# A nanobody against a DUF1918 domain-containing protein

The starting design is a nanobody (VHH) that sits across the strands and neighboring loops of a DUF1918 domain-containing protein from Actinomycetes, using all three CDRs and part of its framework.

Target sequence: MAAKFRTKDGHTVRFGSTVWGVNRQGPFVLVKPDSAPRGWVHVVSLDGSEVRLHAPQDITLYYLLNRS

Starting design: QVQLQESGGGLVQAGGSLRLSCAVSGSFISPVIMGWYRQAPGKQREFVASINQDGVELYRDSVKGRFTISRDNAKNTVYLQMNSLKPEDTAVYYCNALIINLSPSGVSRSYWGQGTQVTVSS

This is the structural model for those sequences.
């Protein structure tokens, strides 16, 4: 099954979902990395300027489904 | 094979409007991000606008309020409505689409169109 991630605000998201970073960052889309340990994820900014590599727990620590 | 086809470019007077279209063919997966970039002669390509599957929009500051991005998910097509055009908007406009692959071995890819010329005369 496809990987799932838990956001800081308690929602389940998956590859293709849009999330926002804490401190009004984003928006980002979750993308499966080409080469990374299983369960790791890229967050890709909508303008393509930024790609961050994260372990799954980083999604819980730093990303929200609902923009606050 | 995935192909992006831009249309709607042309010559227009300053203050005029154009609507660009970009259709994605060859993918049954809807792109997670579609967007527009532009490149003027002698300059680096720059971001103009993007939109995700949920309709979240992002704009370059210099086009906010003048350009509007939208998408038709049923047609896998993105549009850029360009109003109040200025000579500074003259560039080749490129469509971009990010398509993710959900399979364990699959590769997500960003695809580019060939570009459409927009020329704004004073």

Residues are numbered sequentially along each chain, not by an antibody scheme. All structures and outcomes here are computational predictions, not experimental measurements.

The binder's Ile33, Asn52, Val56 and Leu58 gather around target Leu46. Its Ser50 and Tyr37 hydrogen-bond to the backbone of target Leu46 and Asp47, respectively, while CDR3 reaches target Phe15, Val31, Lys32 and Asp34. All replacements are in the binder, and each design is built on and compared with the best design so far.

## The CDRs around target Val29 and Leu46

What do L58R, V107Y and S110Y do, when Leu58 rests on target Leu46 and Asp47, Val107 meets target Asp34, and Ser110 has no steady partner?

The design is disfavored by the calculation. Arginine might seem a natural partner for target Asp47, but no reliable pose emerges to show a salt bridge or explain the result.

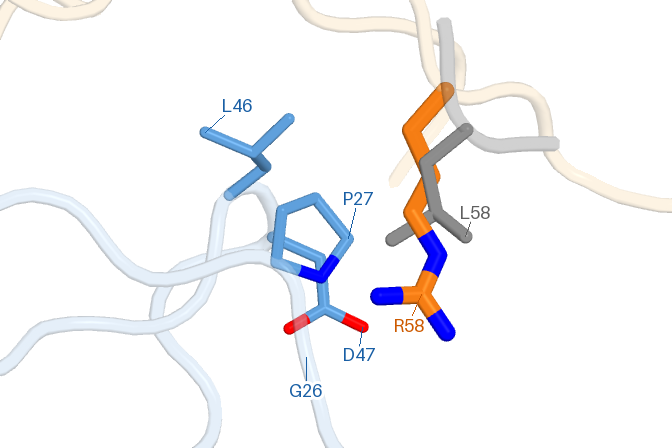
L58R is shown near target Leu46 and Asp47, with the old side chain gray, the new one orange and target residues blue. The close-ups each come from a single predicted structure, whose polar contacts are dashed; the text counts only contacts that most of the models share.

How does I33L fare with N101W and L102W? Ile33 lies against target Val29 and Leu46, while Asn101 and Leu102 only graze target Lys32 and Phe15, respectively.

This combination ranks worse than the start, and its placement is uncertain. Two tryptophans may be too bulky for CDR3, or leucine's different branching may fit less well.

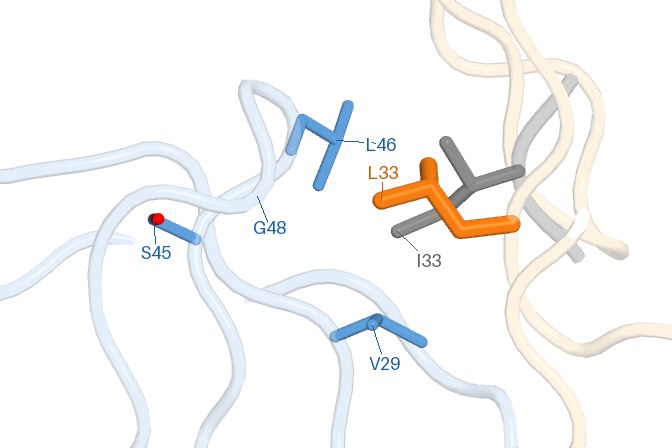
I33L is shown beside target Val29 and Leu46.

What if I33Q, L58R and V107N make three contacts polar? Ile33 touches target Val29 and Leu46, Leu58 touches target Leu46 and Asp47, and Val107 touches target Asp34.

The design is predicted to bind worse. Its contacts cannot be assigned with confidence, though polar groups would plausibly cover target Val29 and Leu46 less well than hydrocarbon does.

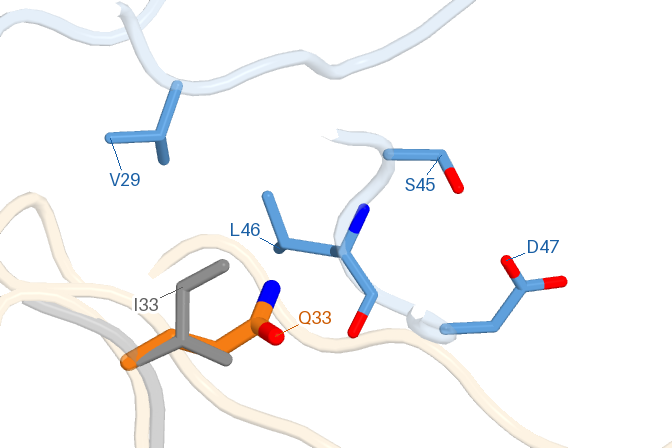
I33Q, laid onto the earlier design's pose, appears with target Val29, Leu46 and Asp47.

What comes of V32M, N52H and P104E? The binder's Val32 leans on target Val29, Asn52 hydrogen-bonds to target Thr18 and touches Leu46, and the backbone of Pro104 bonds to target Lys32.

The design underperforms in silico and has no dependable pose. The larger side chains may crowd the target's strands, and losing proline may loosen CDR3.

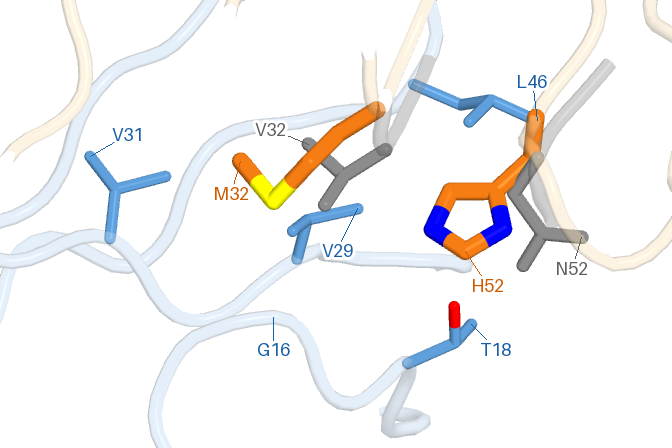
N52H and V32M are shown with target Thr18, Val29, Val31 and Leu46.

## CDR2 and the surface around target Thr18

How does the interface respond to N52T, V107L and S110R? Asn52 bonds to target Thr18 and contacts Leu46, Val107 sits against target Asp34, and Ser110 makes no lasting contact.

This design ranks far better and becomes the best design so far. Thr52 packs against target Thr18 and Leu46 without the hydrogen bond, and the binder's Val56 now reaches Thr18 too. Leu107 stays on target Asp34, while Arg110 brushes target Val44, Ser45 and Gly48. Closer packing around Thr18 may contribute, but no single replacement can be credited.

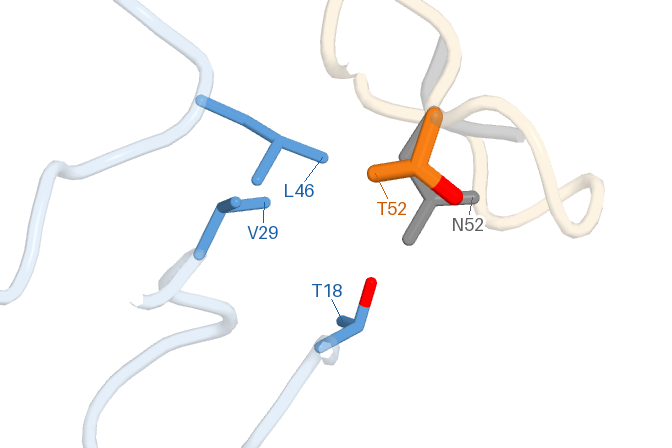
N52T is shown among target Thr18, Val29 and Leu46.

What happens with T52N, E57T and L58K? Thr52 lies on target Thr18 and Leu46, Glu57 has no steady partner, and Leu58 covers target Leu46 and Asp47.

The calculation strongly disfavors this design. Asn52 regains its bond to target Thr18, but the binder's Val56 loses contact with that residue. Thr57 skims target Leu46, and Lys58 keeps leucine's partners. Reduced packing on Thr18 could be part of the cost; restoring a hydrogen bond does not guarantee a predicted gain.

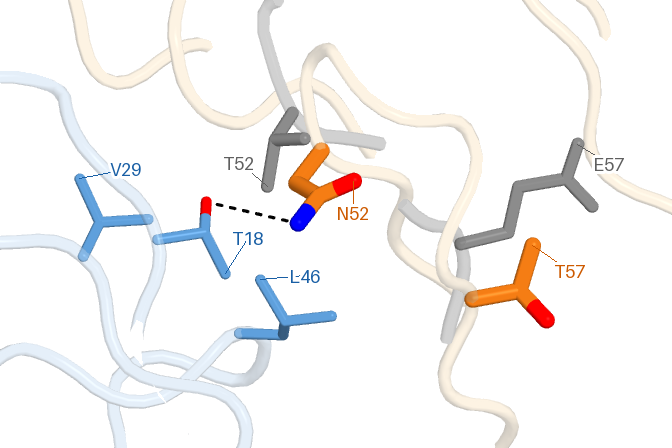
T52N and E57T appear with target Thr18, Val29 and Leu46.

What if T52N and L58K come with V56F? Thr52 and Leu58 begin with the contacts just described, and Val56 touches target Thr18, Trp20 and Pro27.

The design is predicted to bind better, and all three replacements are carried forward. Phe56 covers target Thr18, Trp20 and Pro27, Asn52 bonds to Thr18, and Lys58 lies along target Leu46 and Asp47. In CDR3, the backbone bond to target Lys32 passes from Pro104 to Ser105, and Leu107 leaves target Asp34.

An aromatic ring offers a broad face to tryptophan and proline, making Phe56 a likely source of the gain. That remains an inference, since the previous design also differs at position 57.

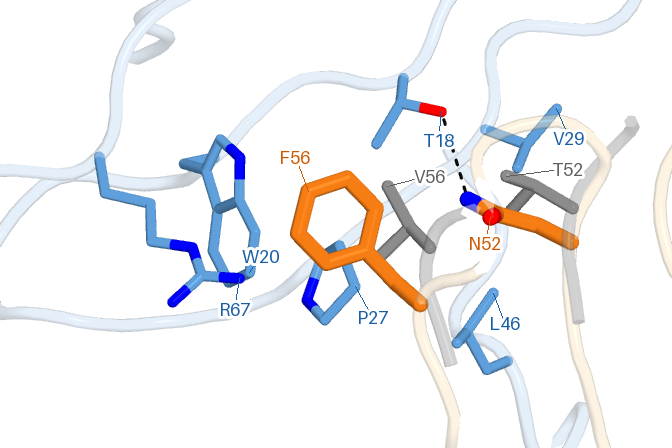
V56F and T52N are shown with target Thr18, Trp20, Pro27 and Leu46.

What is the effect of E57T and S103D, given that Glu57 now grazes target Leu46 and Ser103 has no regular contact?

The pair is predicted to be advantageous and joins the best design so far. Thr57 still only grazes target Leu46 and Asp103 finds no steady partner, although Leu107 settles against target Lys32. A shift in CDR3 may help, but the replaced residues' own contacts do not explain the gain.

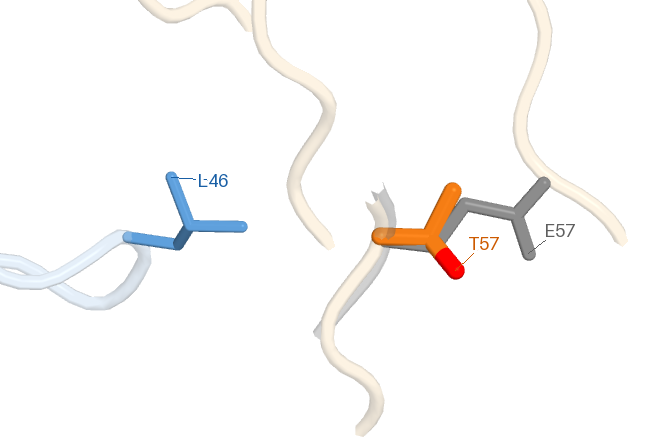
E57T is shown next to target Leu46.

Where do I33N, N52H and L98I lead? Ile33 contacts target Val29 and Leu46, Asn52 bonds to target Thr18 and touches Leu46, and Leu98 rests on target Val44.

The design ranks far worse, with no trustworthy pose. Asparagine at 33 may be too polar for its hydrophobic neighbors, and histidine may be too large at 52, but their effects cannot be separated from that of L98I.

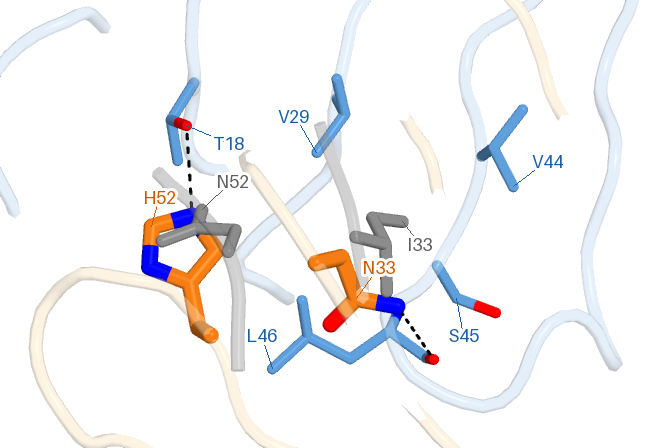
N52H and I33N appear with target Thr18, Val29, Val44 and Leu46.

## CDR3 against target Phe15, Val31 and Lys32

How do I100W and L107Q fare, when Ile100 spans target Phe15 and Val31 and Leu107 lies against target Lys32?

They are predicted to be very damaging. Trp100 keeps target Phe15 but loses Val31, and Gln107 moves to target Asp34. The binder's Ser108 also leaves Val31, although Leu98 picks it up and Asn52 gains target Val29. The large ring seems to rearrange a patch that isoleucine fits more neatly.

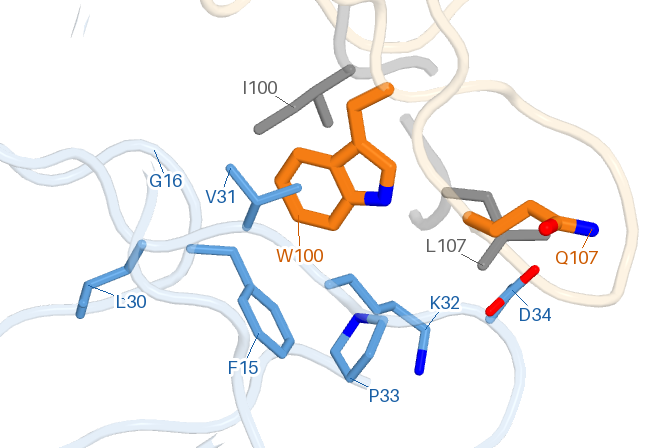
I100W and L107Q are shown with target Phe15, Val31, Lys32 and Asp34.

What about I100L with S105G? Ile100 touches target Phe15 and Val31, and the backbone of Ser105 bonds to target Lys32.

This design underperforms in silico. Leu100 holds only target Phe15, and Gly105 hardly reaches target Lys32. The binder's Leu107 and Ser108 lose target Lys32 and Val31, respectively. Altered branching and a flexible glycine may together unsettle the loop.

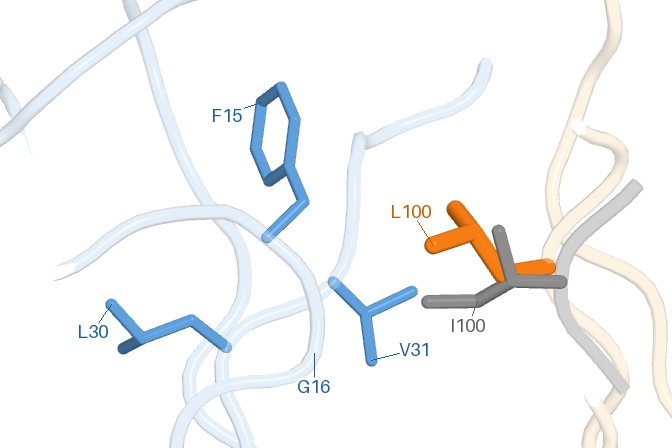
I100L is shown near target Phe15 and Val31.

And how does I100L do with S30L? Ile100 again starts on target Phe15 and Val31, while the binder's Ser30 has no steady contact.

Predicted binding is far worse. Leu100 touches both of isoleucine's partners, and the binder's Leu30 finds none. Once more Leu107 loses target Lys32 and Ser108 loses target Val31. These losses in both leucine designs suggest that isoleucine's shape helps seat the rest of CDR3, though neither tests I100L alone.

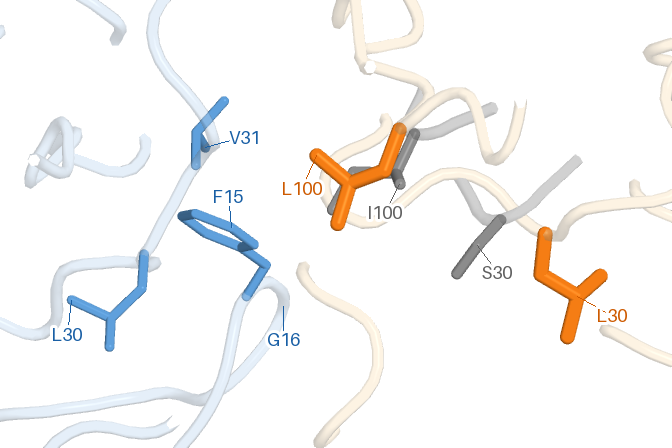
I100L and S30L appear with target Phe15, Gly16, Leu30 and Val31.

What follows from S50N, I100V and L107E? Ser50 bonds to the backbone of target Leu46, Ile100 covers target Phe15 and Val31, and Leu107 meets target Lys32.

The design is strongly disfavored by the calculation and cannot be placed reliably. Asparagine may not fit where serine's small hydroxyl approaches the backbone, and valine offers less reach. Any attraction between Glu107 and target Lys32 appears insufficient to compensate.

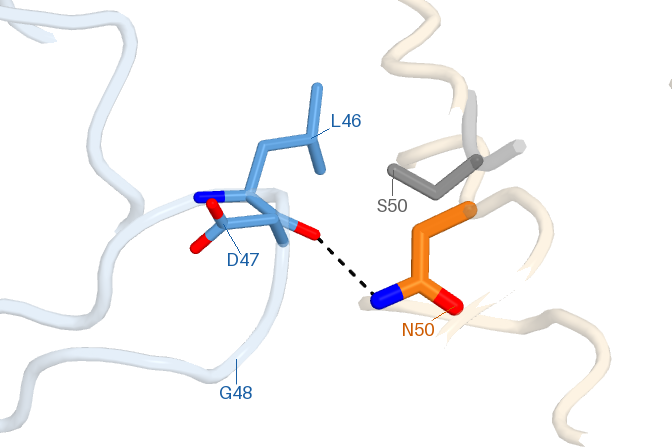
S50N is shown beside target Leu46, Asp47 and Gly48.

## CDR2 and CDR3 along the target's loops

How are S50R, L98G and L107W received? Ser50 bonds to the backbone of target Leu46, Leu98 contacts target Val44, and Leu107 contacts target Lys32.

The design ranks far worse, and its binding geometry is unresolved. Glycine removes a hydrophobic side chain while arginine and tryptophan add bulk, so both a gap and crowding are possible.

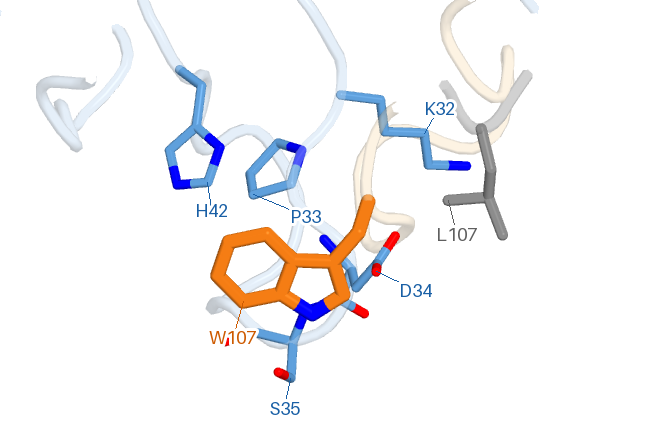
L107W, laid onto the earlier design's pose, is shown with target Lys32, Pro33 and Asp34.

What do N52H, G106Y and L107K bring? Asn52 engages target Thr18 and Leu46, while Gly106 brushes target Lys32 and Leu107 rests against it.

They are predicted to be highly damaging, and no convincing pose results. Lys107 may repel target Lys32, and tyrosine may restrict the loop. Every design with His52 has ranked worse, which casts suspicion on that replacement without isolating it.

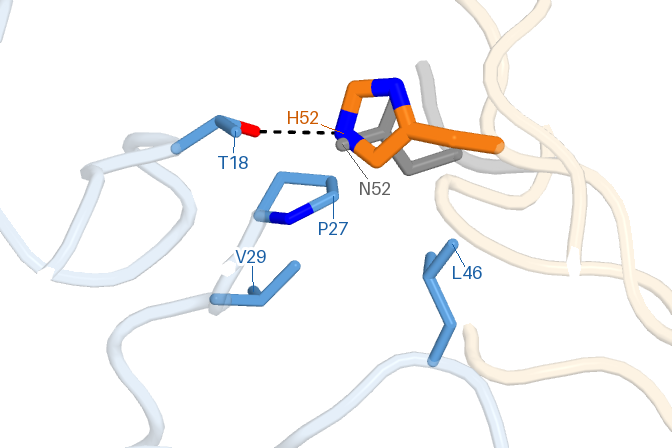
N52H is shown among target Thr18, Pro27, Val29 and Leu46.

What results from D54H, K58V and G106E? Asp54 hydrogen-bonds to target Thr18, Lys58 lies along target Leu46 and Asp47, and Gly106 lightly touches target Lys32.

The design underperforms by a wide margin in silico. With its pose uncertain, the reasons are tentative: histidine may not reproduce aspartate's bond, and valine lacks both lysine's length and its positive charge near target Asp47.

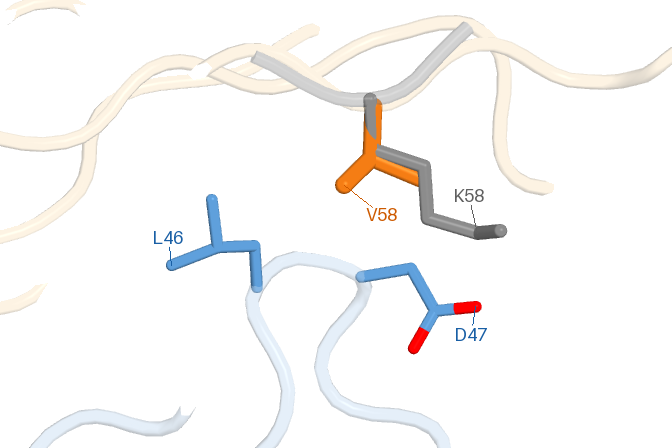
K58V appears next to target Leu46 and Asp47.

How does a design with T57I, I100V and G106D compare? Thr57 grazes target Leu46, Ile100 bridges target Phe15 and Val31, and Gly106 grazes target Lys32.

It is predicted to bind far worse. Ile57 and Asp106 remain marginal contacts, and Val100 has no steady hold on the target. The binder's Leu98 gains target Val31 and Ser108 bonds to the backbone of target Lys32, while Ser105 loses its bond. Valine is probably too short here, although replacing glycine may also reshape the loop.

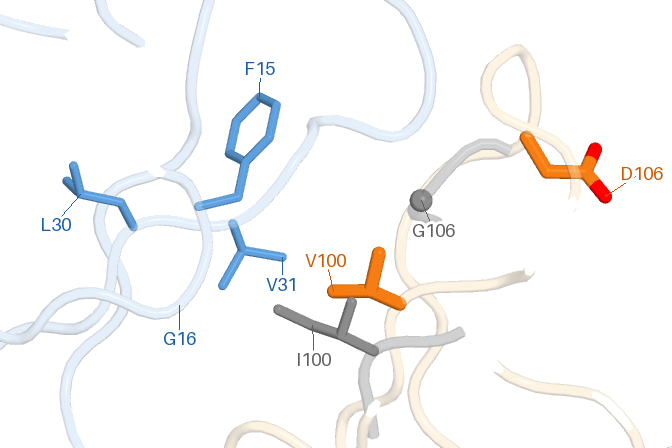
I100V and G106D are shown with target Phe15 and Val31.

## The whole interface

The best design overall carries V56F, E57T, L58K, S103D, V107L and S110R, with position 52 back at asparagine. It ranks far better than the start, and its interface is predicted with confidence.

Final design: QVQLQESGGGLVQAGGSLRLSCAVSGSFISPVIMGWYRQAPGKQREFVASINQDGFTKYRDSVKGRFTISRDNAKNTVYLQMNSLKPEDTAVYYCNALIINLDPSGLSRRYWGQGTQVTVSS

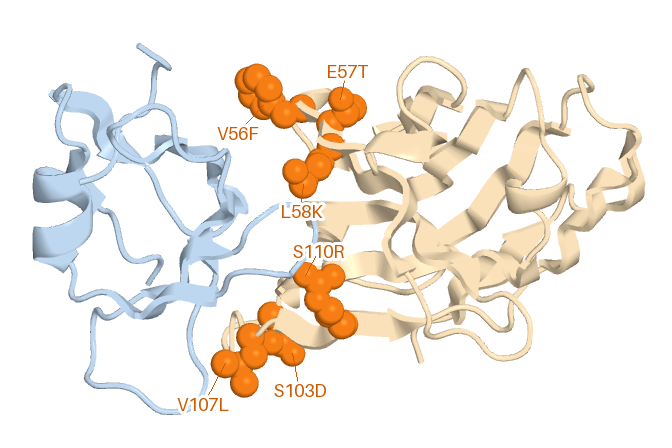
The final complex is shown with the target pale blue, the binder pale orange and the side chains that differ from the start as orange spheres.

What does this target want from a binder? The predictions favor hydrophobic cover for target Val29, Leu46 and Val44, supplied by the binder's Val32, Ile33 and Leu98. Ser50 and Tyr37 offer hydroxyls to the backbone of target Leu46 and Asp47, with the binder's Phe47 and a long side chain at 58 alongside. In CDR2, the predictions favor an aromatic residue at 56 over target Trp20 and Pro27, and compact polar residues by target Thr18: asparagine or threonine at 52 and aspartate at 54.

In CDR3, they favor isoleucine at 100 across target Phe15 and Val31, leucine at 107, and a loop that keeps a backbone bond to target Lys32. Although always tested in combination, the choices they discourage are tryptophan, leucine or valine at 100, histidine at 52, polar residues at 33, larger residues at 50 and the loss of Gly106.